The starting design is a nanobody that sits with all three CDR loops against a partly helical patch of its target, the abasic site processing protein from an unclassified Sanguibacter. Residues are numbered sequentially along each chain.

Target: MCGRYASDIAIDDLMAFFDASPGTAYDWAGLFSVAPSDPAPVVRERLLDDELHREVDYARWGLRPGWAKDSGPRPINARLETVATSGMFRSAFTSQRCLVPMTGYYEWETTPSGKQPHYIHSDGPLAAAGLYAARKDPASGEWALTYTVITREARDASGEIHDRMPVFLLPDLWGEWLSPDALADKETMTDRLTASSDEVAQTMTTHRVDRRVNSTQKADPTDPSLVESID

Starting nanobody: QVQLVESGGGLVQAGGSLRLSCAASGSRVFILEMGWYRQAPGKQREVVATSLYVGRTDYADSVKGRFTISRDNDKNTVDLQMNNLKPEDTADYYCRARTLDRRGRSDDYWGQGTQVTVSS

In silico complex, binder last:
Amino acid sequence: MCGRYASDIAIDDLMAFFDASPGTAYDWAGLFSVAPSDPAPVVRERLLDDELHREVDYARWGLRPGWAKDSGPRPINARLETVATSGMFRSAFTSQRCLVPMTGYYEWETTPSGKQPHYIHSDGPLAAAGLYAARKDPASGEWALTYTVITREARDASGEIHDRMPVFLLPDLWGEWLSPDALADKETMTDRLTASSDEVAQTMTTHRVDRRVNSTQKADPTDPSLVESID
Amino acid sequence: QVQLVESGGGLVQAGGSLRLSCAASGSRVFILEMGWYRQAPGKQREVVATSLYVGRTDYADSVKGRFTISRDNDKNTVDLQMNNLKPEDTADYYCRARTLDRRGRSDDYWGQGTQVTVSS
């Protein structure tokens, strides 16, 4: 399960990387640890006044579909192998797709002395395929976004540590993936997601990091030393 | 960290063409944006053309239709094809790179410049 990542690039540079405008994430300063239930930026496209707008919005990690009325699961991951047909995900896969900016992600190695975190990353920013949902809070009346990260069998450097990885996308797929139009051919899209993710995976490397990151309550998520190699 | 080396400047007659090239080398940083700027004698430095990593390009109004910027992300190079050159294009041309380090901090790097002179 992919349950922790860094998104440490501030909004102005995210806008340049994605060729996007600011949305609700206009003041994002970057974090080296984003955990389940945390707000973080996602990139999505909407058709506004007959123009397609790519924007960077806050969303909470843990998908809550608009149709869900009671407490229930808030999945942080959606498996690529089933995402197109899953009752939880298939509607969002059809028309509520996003990108999740990452600088890298964490996975834990089990050792005799405890859990050793590794940071898995590339030479530049990453864009994970995600799904979002918009939901109006009945108490406040405000709209809020939630999201989940699409994962697959690991093909990157983390494969010696853990068996899943985020589905990272190359820029040439972003426009088609982000389109707000209903997806006509889910099988072709799944094949393209796999191929793009395979290519990005070849660029990924890993190093060990300090065990401070194991505690979301004790680790300062603004501390850049969280991603520093201890090797 | 990053070193930028320009080439391709020189003397050309009005109506002619030149191609400028810039190569980035150095430490492991991500290059978010590359571009060309120019400074004519007695004037302030101005943007000519820029290229984002994802391929978006932008041009100053004075060069649109005459200049074409192209970027090779694998080689970390950016070229400026300058056609139909005019005497007012005479300037020192500078390569700029906007980078991200491993901690998400952005920085700017500038080349030493290459001189372009367009004779009438």
């Amino acid at each position: 399960m992919c349950g922790r990542y860094a998104s440490d690039i501030a909004i102005d540079d995210l806008m340049a990387f994605f060729d996007a405008s600011p949305g609700t994430a206009y003041d994002w300063a970057g974090l080296f640890s984003v955990a389940p239930s945390d707000p973080a930026p996602v990139v999505r496209e909407r058709l506004l006044d007959d123009e397609l707008h790519r924007e960077v919005d806050y969303a909470r990690w843990g998908l809550r579909p608009g149709w869900a009325k009671d407490s229930g699961p808030r999945p942080i991951n959606a498996r690529l192998e089933t995402v197109a047909t899953s009752g939880m995900f298939r509607s969002a896969f059809t028309s509520q797709r996003c990108l999740v900016p990452m600088t890298g992600y964490y996975e834990w190695e089990t050792t005799p002395s405890g859990k050793q975190p590794h940071y898995i990353h590339s030479d530049g920013p990453l864009a994970a395929a995600g799904l979002y949902a918009a939901r109006k809070d009945p108490a406040s009346g405000e709209w809020a976004l939630t999201y989940t990260v699409i994962t697959r069998e690991a093909r990157d450097a983390s494969g010696e540590i853990h068996d899943r990885m985020p589905v990272f996308l190359l820029p040439d797929l972003w426009g088609e993936w982000l389109s707000p139009d209903a997806l006509a051919d889910k099988e072709t899209m799944t094949d393209r997601l796999t191929a793009s993710s395979d290519e990005v995976a070849q660029t990924m490397t890993t190093h060990r990091v300090d065990r401070r990151v194991n505690s979301t309550q004790k680790a300062d998520p603004t501390d850049p030393s969280l991603v520093e190699s201890i090797d | 960290q990053v070193q930028l080396v320009e080439s391709g400047g020189g003397l050309v007659q009005a109506g002619g063409s030149l191609r400028l090239s810039c190569a980035a080398s150095g430490s492991r940083v991500f290059i978010l944006e590359m571009g060309w700027y120019r400074q004519a004698p007695g004037k302030q430095r101005e943007v000519v053309a820029t290229s984002l990593y994802v391929g978006r390009t932008d041009y100053a109004d004075s060069v649109k239709g005459r200049f074409t910027i192209s970027r090779d992300n694998d080689k970390n190079t950016v070229d400026l094809q300058m056609n139909n050159l005019k005497p007012e294009d005479t300037a020192d041309y500078y390569c700029r790179a906007r980078t991200l380090d491993r901690r998400g901090r952005s920085d700017d790097y500038w080349g030493q410049g290459t001189q372009v002179t367009v004779s009438s």

In CDR1, Phe30 and Leu32 flank the target's Phe17. In CDR2, Arg56 forms a salt bridge with the target's Asp19, while Arg98, Leu100 and Ser106 of CDR3 gather around its Asp13. All structures and binding outcomes here are computed, and none has been tested by experiment.

The first candidate, V54A, shortens a CDR2 valine that lies against the target's Pro171 and Trp174. Predicted affinity increases. Ala54 keeps the Trp174 contact and the binder's Tyr53 now meets Pro171, so the smaller side chain may let its aromatic neighbor settle in. This becomes the best design so far.

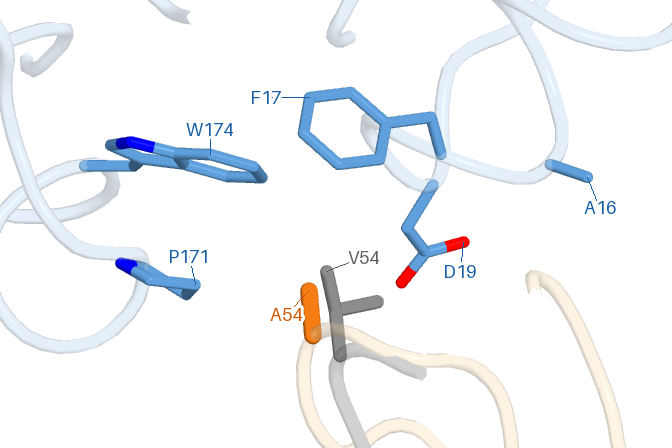
V54A near the target's Pro171 and Trp174, with the old side chain gray, the new one orange and target residues blue. The close-ups each come from a single predicted structure, whose polar contacts are dashed; the description keeps to bonds found in a majority of the models.

The next candidate combines F30A, Y53W, L100Y and S106I. On the target, Phe30 touches Phe17, Gly124 and Pro125; Tyr53 touches Phe17, Pro171 and Trp174; Leu100 touches Ile9, Asp13 and Pro125; and Ser106 hydrogen-bonds to Asp13. The set is expected to hurt greatly, and no reliable pose emerges. Removing one ring while enlarging other side chains may spoil the fit.

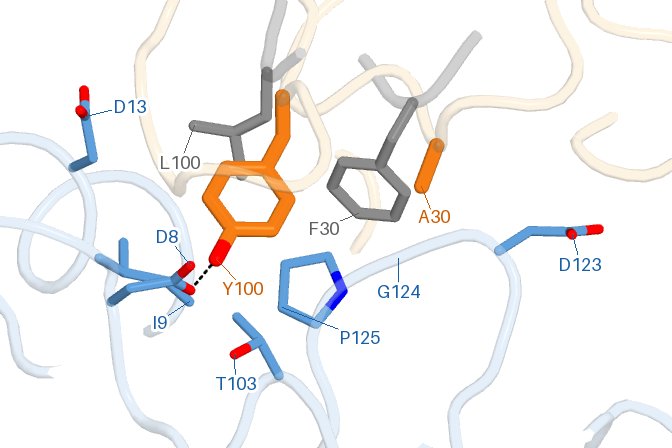
L100Y and F30A with the target's Ile9, Asp13, Gly124 and Pro125.

L52A, A54S, L100I and S106G alter the binder's contacts with Asp19, Trp174, the Ile9 region and Asp13, respectively. This candidate is predicted to bind far more weakly. Its placement is uncertain, though lost nonpolar surface and a missing hydroxyl could both contribute.

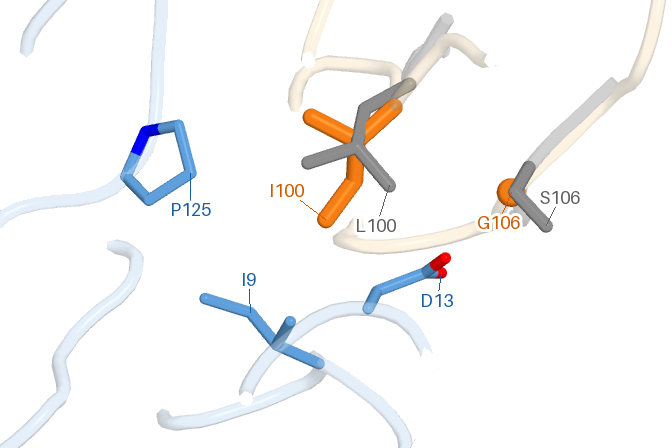
L100I and S106G beside the target's Ile9, Asp13 and Pro125.

Another candidate carries R28L, L32M, A54R and R103Q. Arg28 grazes the target's Asp123, Leu32 lies against Asp13, Ala16 and Phe17, Ala54 meets Trp174, and Arg103 touches Pro224 and pairs with Glu228. Predicted affinity decreases sharply, with no dependable pose. A long, charged arginine may fit poorly beside Trp174, but any of the swaps could be responsible.

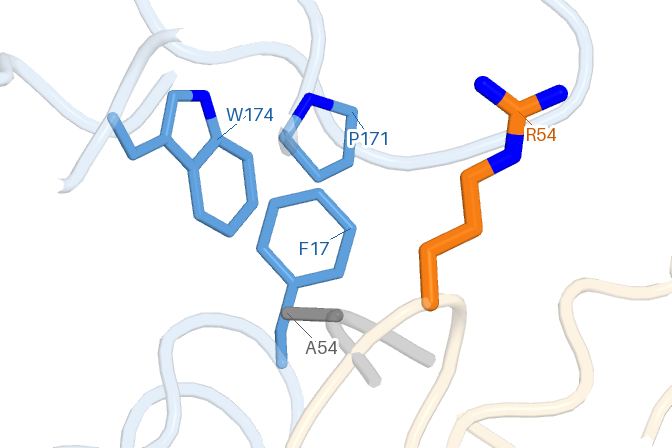
A54R laid onto the earlier pose, near the target's Phe17, Pro171 and Trp174.

F30Y, L32I and Y53R change the binder residues surrounding the target's Phe17, and L52E changes a leucine resting on its Asp19. Together they are predicted to diminish binding severely. No convincing complex forms, perhaps because arginine brings charge to a nonpolar patch and glutamate faces another acid.

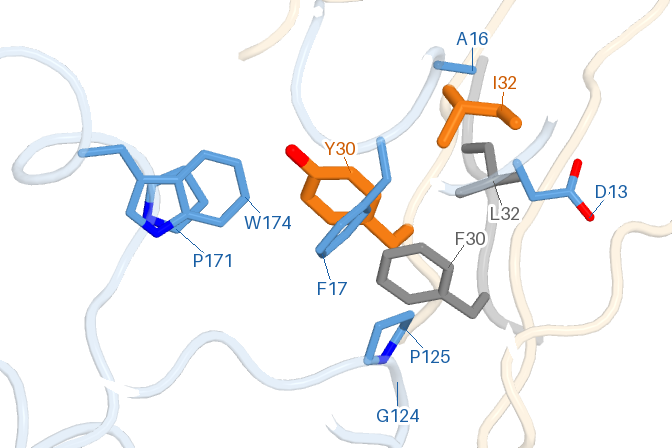
F30Y and L32I with the target's Ala16, Phe17 and Pro125.

F30D alone replaces the ring that lies on the target's Phe17, Gly124 and Pro125. The swap is expected to hurt badly, and the nanobody's position becomes uncertain. Aspartate probably cannot cover this nonpolar surface, and burying its charge would be costly.

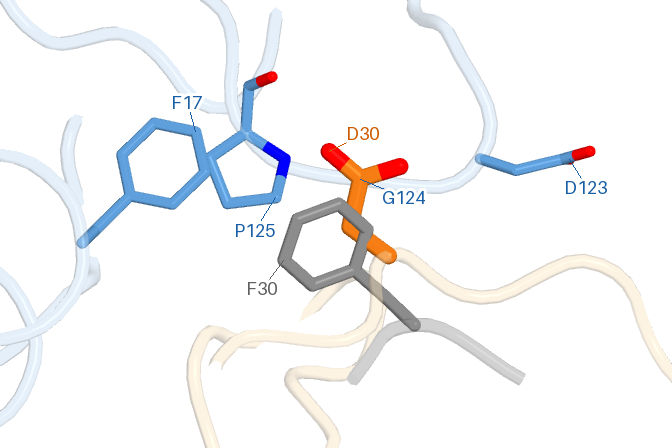
F30D among the target's Phe17, Asp123, Gly124 and Pro125.

F30I and L32I revisit the binder's contacts with Phe17, joined by R56L at the salt bridge to Asp19 and R102F at a position with no lasting contact. Much weaker binding is predicted, without a trustworthy pose. The isoleucines preserve nonpolar character but change shape, and leucine cannot pair with an acid, so several causes are plausible.

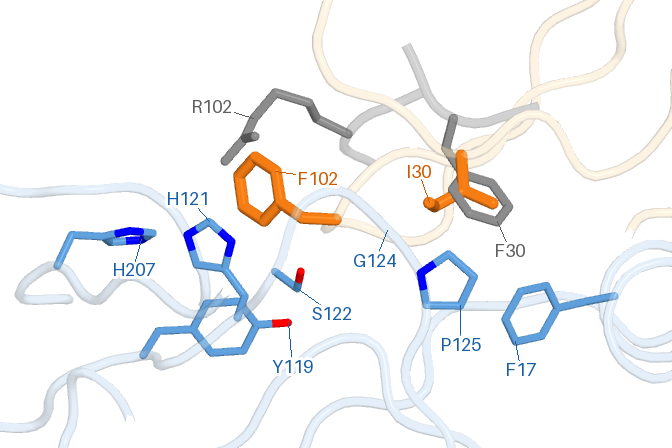
F30I and R102F with target residues including Phe17, His121 and Pro125.

The following candidate has F30V, L52I, R98E and R103H. Phe30 and Leu52 touch the target's Phe17 and Asp19, respectively. Arg98 binds Asp13 and the Asp12 backbone, and Arg103 reaches Pro224 and Glu228. Predicted affinity decreases steeply. The nanobody docks differently: Val30 has no stable partner, Ile52 meets Trp67 and Gly87, Glu98 hydrogen-bonds to Ser86, and His103 brushes Pro36 and Ile76. Losing the ring and placing an acid near Asp13 may both disfavor the original site.

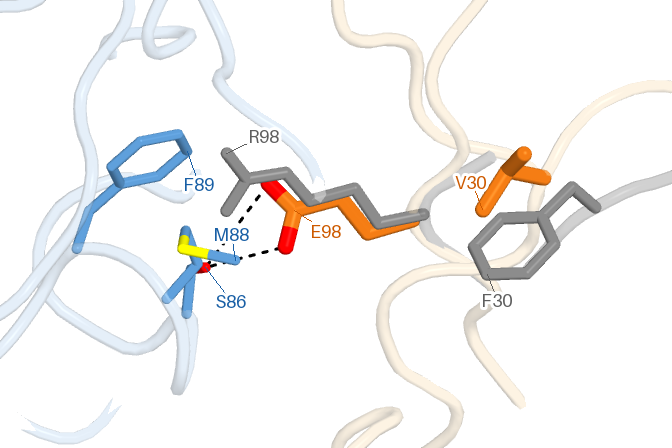
R98E and F30V, with the old binder laid onto the new pose, and the target's Ser86, Met88 and Phe89.

L32G and Y53K replace binder side chains lying against Phe17, while L52Y and R56N replace those against Asp19. The combination is predicted to diminish binding greatly and gives no credible pose. It probably sacrifices both nonpolar packing and charge pairing.

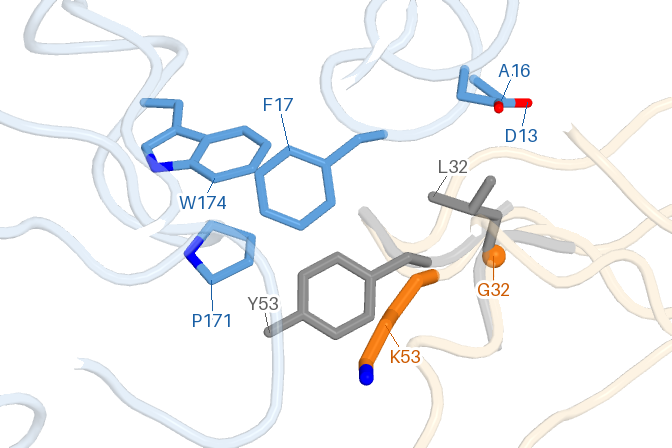
Y53K and L32G laid onto the earlier pose, near the target's Ala16, Phe17 and Trp174.

I31V, D101R, R105S and D108V all change binder residues without a lasting target contact. The candidate is predicted to bind more tightly. Arg101 gains a backbone hydrogen bond to the target's Asp13, the other new residues stay out of contact, and Arg103 loses its salt bridge to Glu228. Shedding two aspartates may suit this acidic surface, or CDR3 may sit better, but no single swap can be credited. All four join V54A in the best design so far.

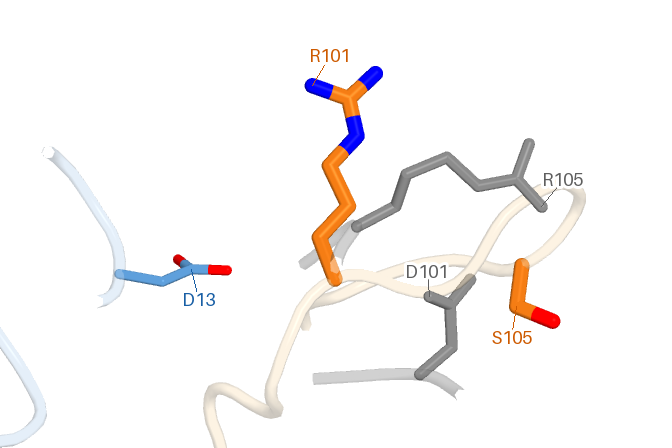
D101R and R105S, with the old binder laid onto the new pose, and the target's Asp13.

R98D reverses the charge of the binder residue paired with the target's Asp13. This is expected to hurt. Asp98 holds no contact, which suggests that the lost salt bridge matters and that like charges may repel here.

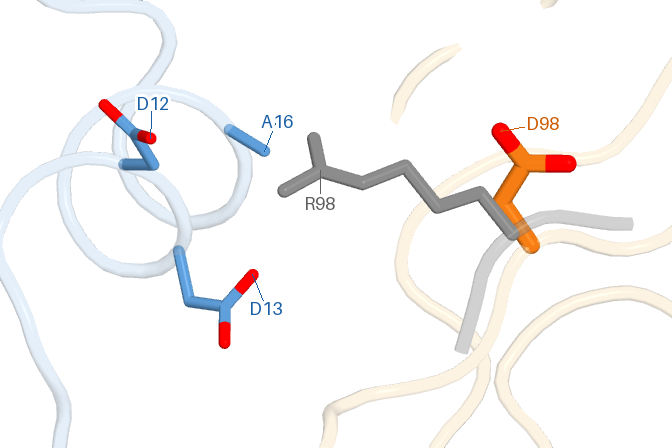
R98D near the target's Asp12, Asp13 and Ala16.

L52I, A54P, R98S and L100F change the binder's contacts with Asp19, Trp174, Asp13 and the Ile9 region, respectively. A large decrease in affinity is predicted. Phe100 adds Phe17 to its partners, Pro54 meets Pro171, and Arg56 and Arg103 gain hydrogen bonds to the target's backbone. However, Ile52 only skims Ala16, Ser98 loses Asp13, and Tyr53 leaves Trp174. The new contacts apparently cannot replace those lost.

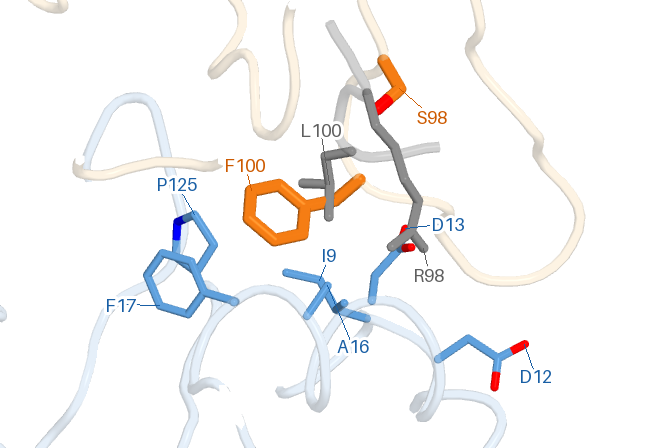
L100F and R98S with the target's Ile9, Asp13, Phe17 and Pro125.

In another candidate, F30P and L100G replace the binder side chains on the target's Pro125, A54K changes the alanine at Trp174, and R103K changes an arginine that now only brushes Pro224. It is predicted to bind much more weakly. The pose shifts, with Pro30 on Phe17 and Pro171, Lys54 grazing Ala16, Phe17 and Asp19, and both Gly100 and Lys103 out of contact. Removing two large nonpolar side chains may leave too little to hold the original orientation.

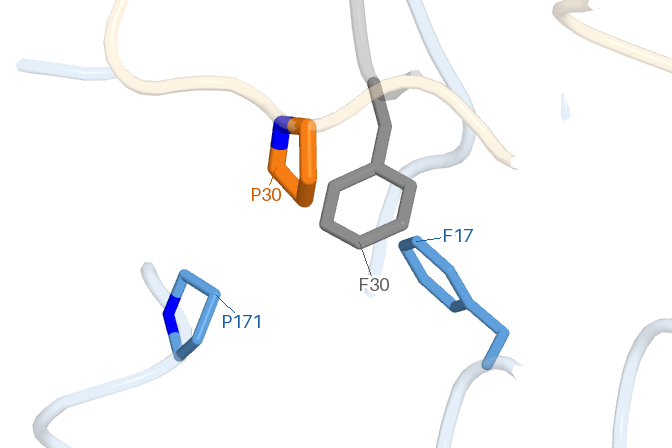
F30P, with the old binder laid onto the new pose, beside the target's Phe17 and Pro171.

G104A adds a methyl group to a CDR3 position with no stable target contact. Predicted affinity is essentially unchanged. Ala104 also stays clear of the target, which likely explains the indifference, and the best design so far keeps its glycine.

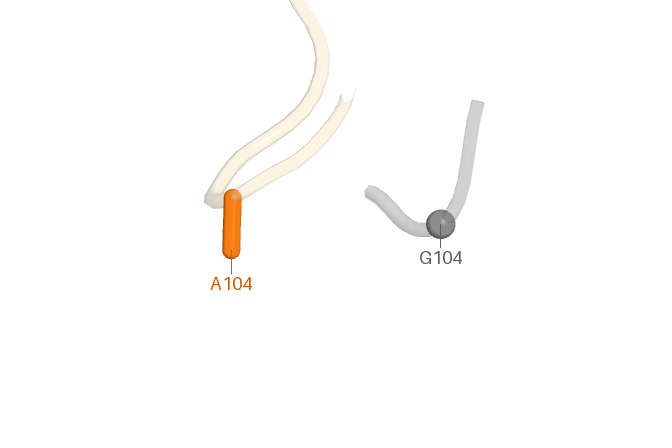
G104A, with the old binder laid onto the new pose and no target residue close enough to draw.

F30W enlarges the ring resting on the target's Phe17, Gly124 and Pro125. The swap is predicted to diminish binding sharply, leaving no reliable pose. Since aspartate also fares poorly here, the site seems to need a nonpolar side chain of a particular size and shape.

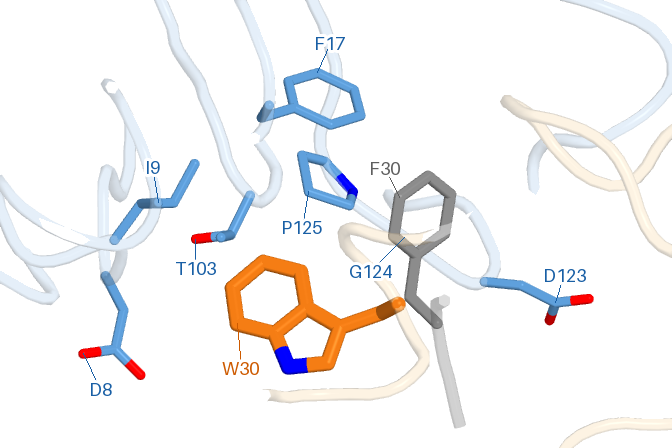
F30W with the target's Ile9, Phe17, Gly124 and Pro125.

The best design overall carries I31V, V54A, D101R, R105S and D108V. It is predicted to bind far more tightly than the start, with a confidently modelled interface.

Final nanobody: QVQLVESGGGLVQAGGSLRLSCAASGSRVFVLEMGWYRQAPGKQREVVATSLYAGRTDYADSVKGRFTISRDNDKNTVDLQMNNLKPEDTADYYCRARTLRRRGSSDVYWGQGTQVTVSS

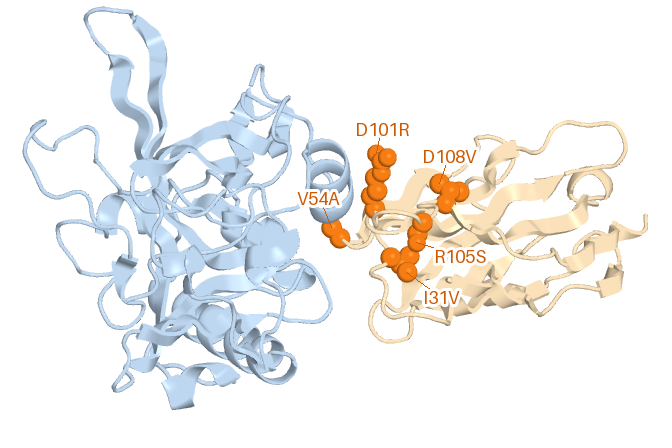
The final complex, with the target pale blue, the binder pale orange and side chains that differ from the start as orange spheres.

The predictions favor a fitted nonpolar cluster around the target's Phe17, built from the binder's Phe30, Leu32 and Tyr53. Leu100 covers the target's Ile9 and Pro125, and a small Ala54 sits against its Trp174. The target's acids are met by positive side chains, Arg98 at Asp13 and Arg56 beside Leu52 at Asp19, with Arg101 adding a backbone hydrogen bond to Asp13. Single swaps support Phe30, Ala54 and Arg98 most directly, while the case for the others rests on contacts and combined swaps. The predictions argue against an acid at 30 or 98, a bulkier ring at 30, and changing several core contacts at once.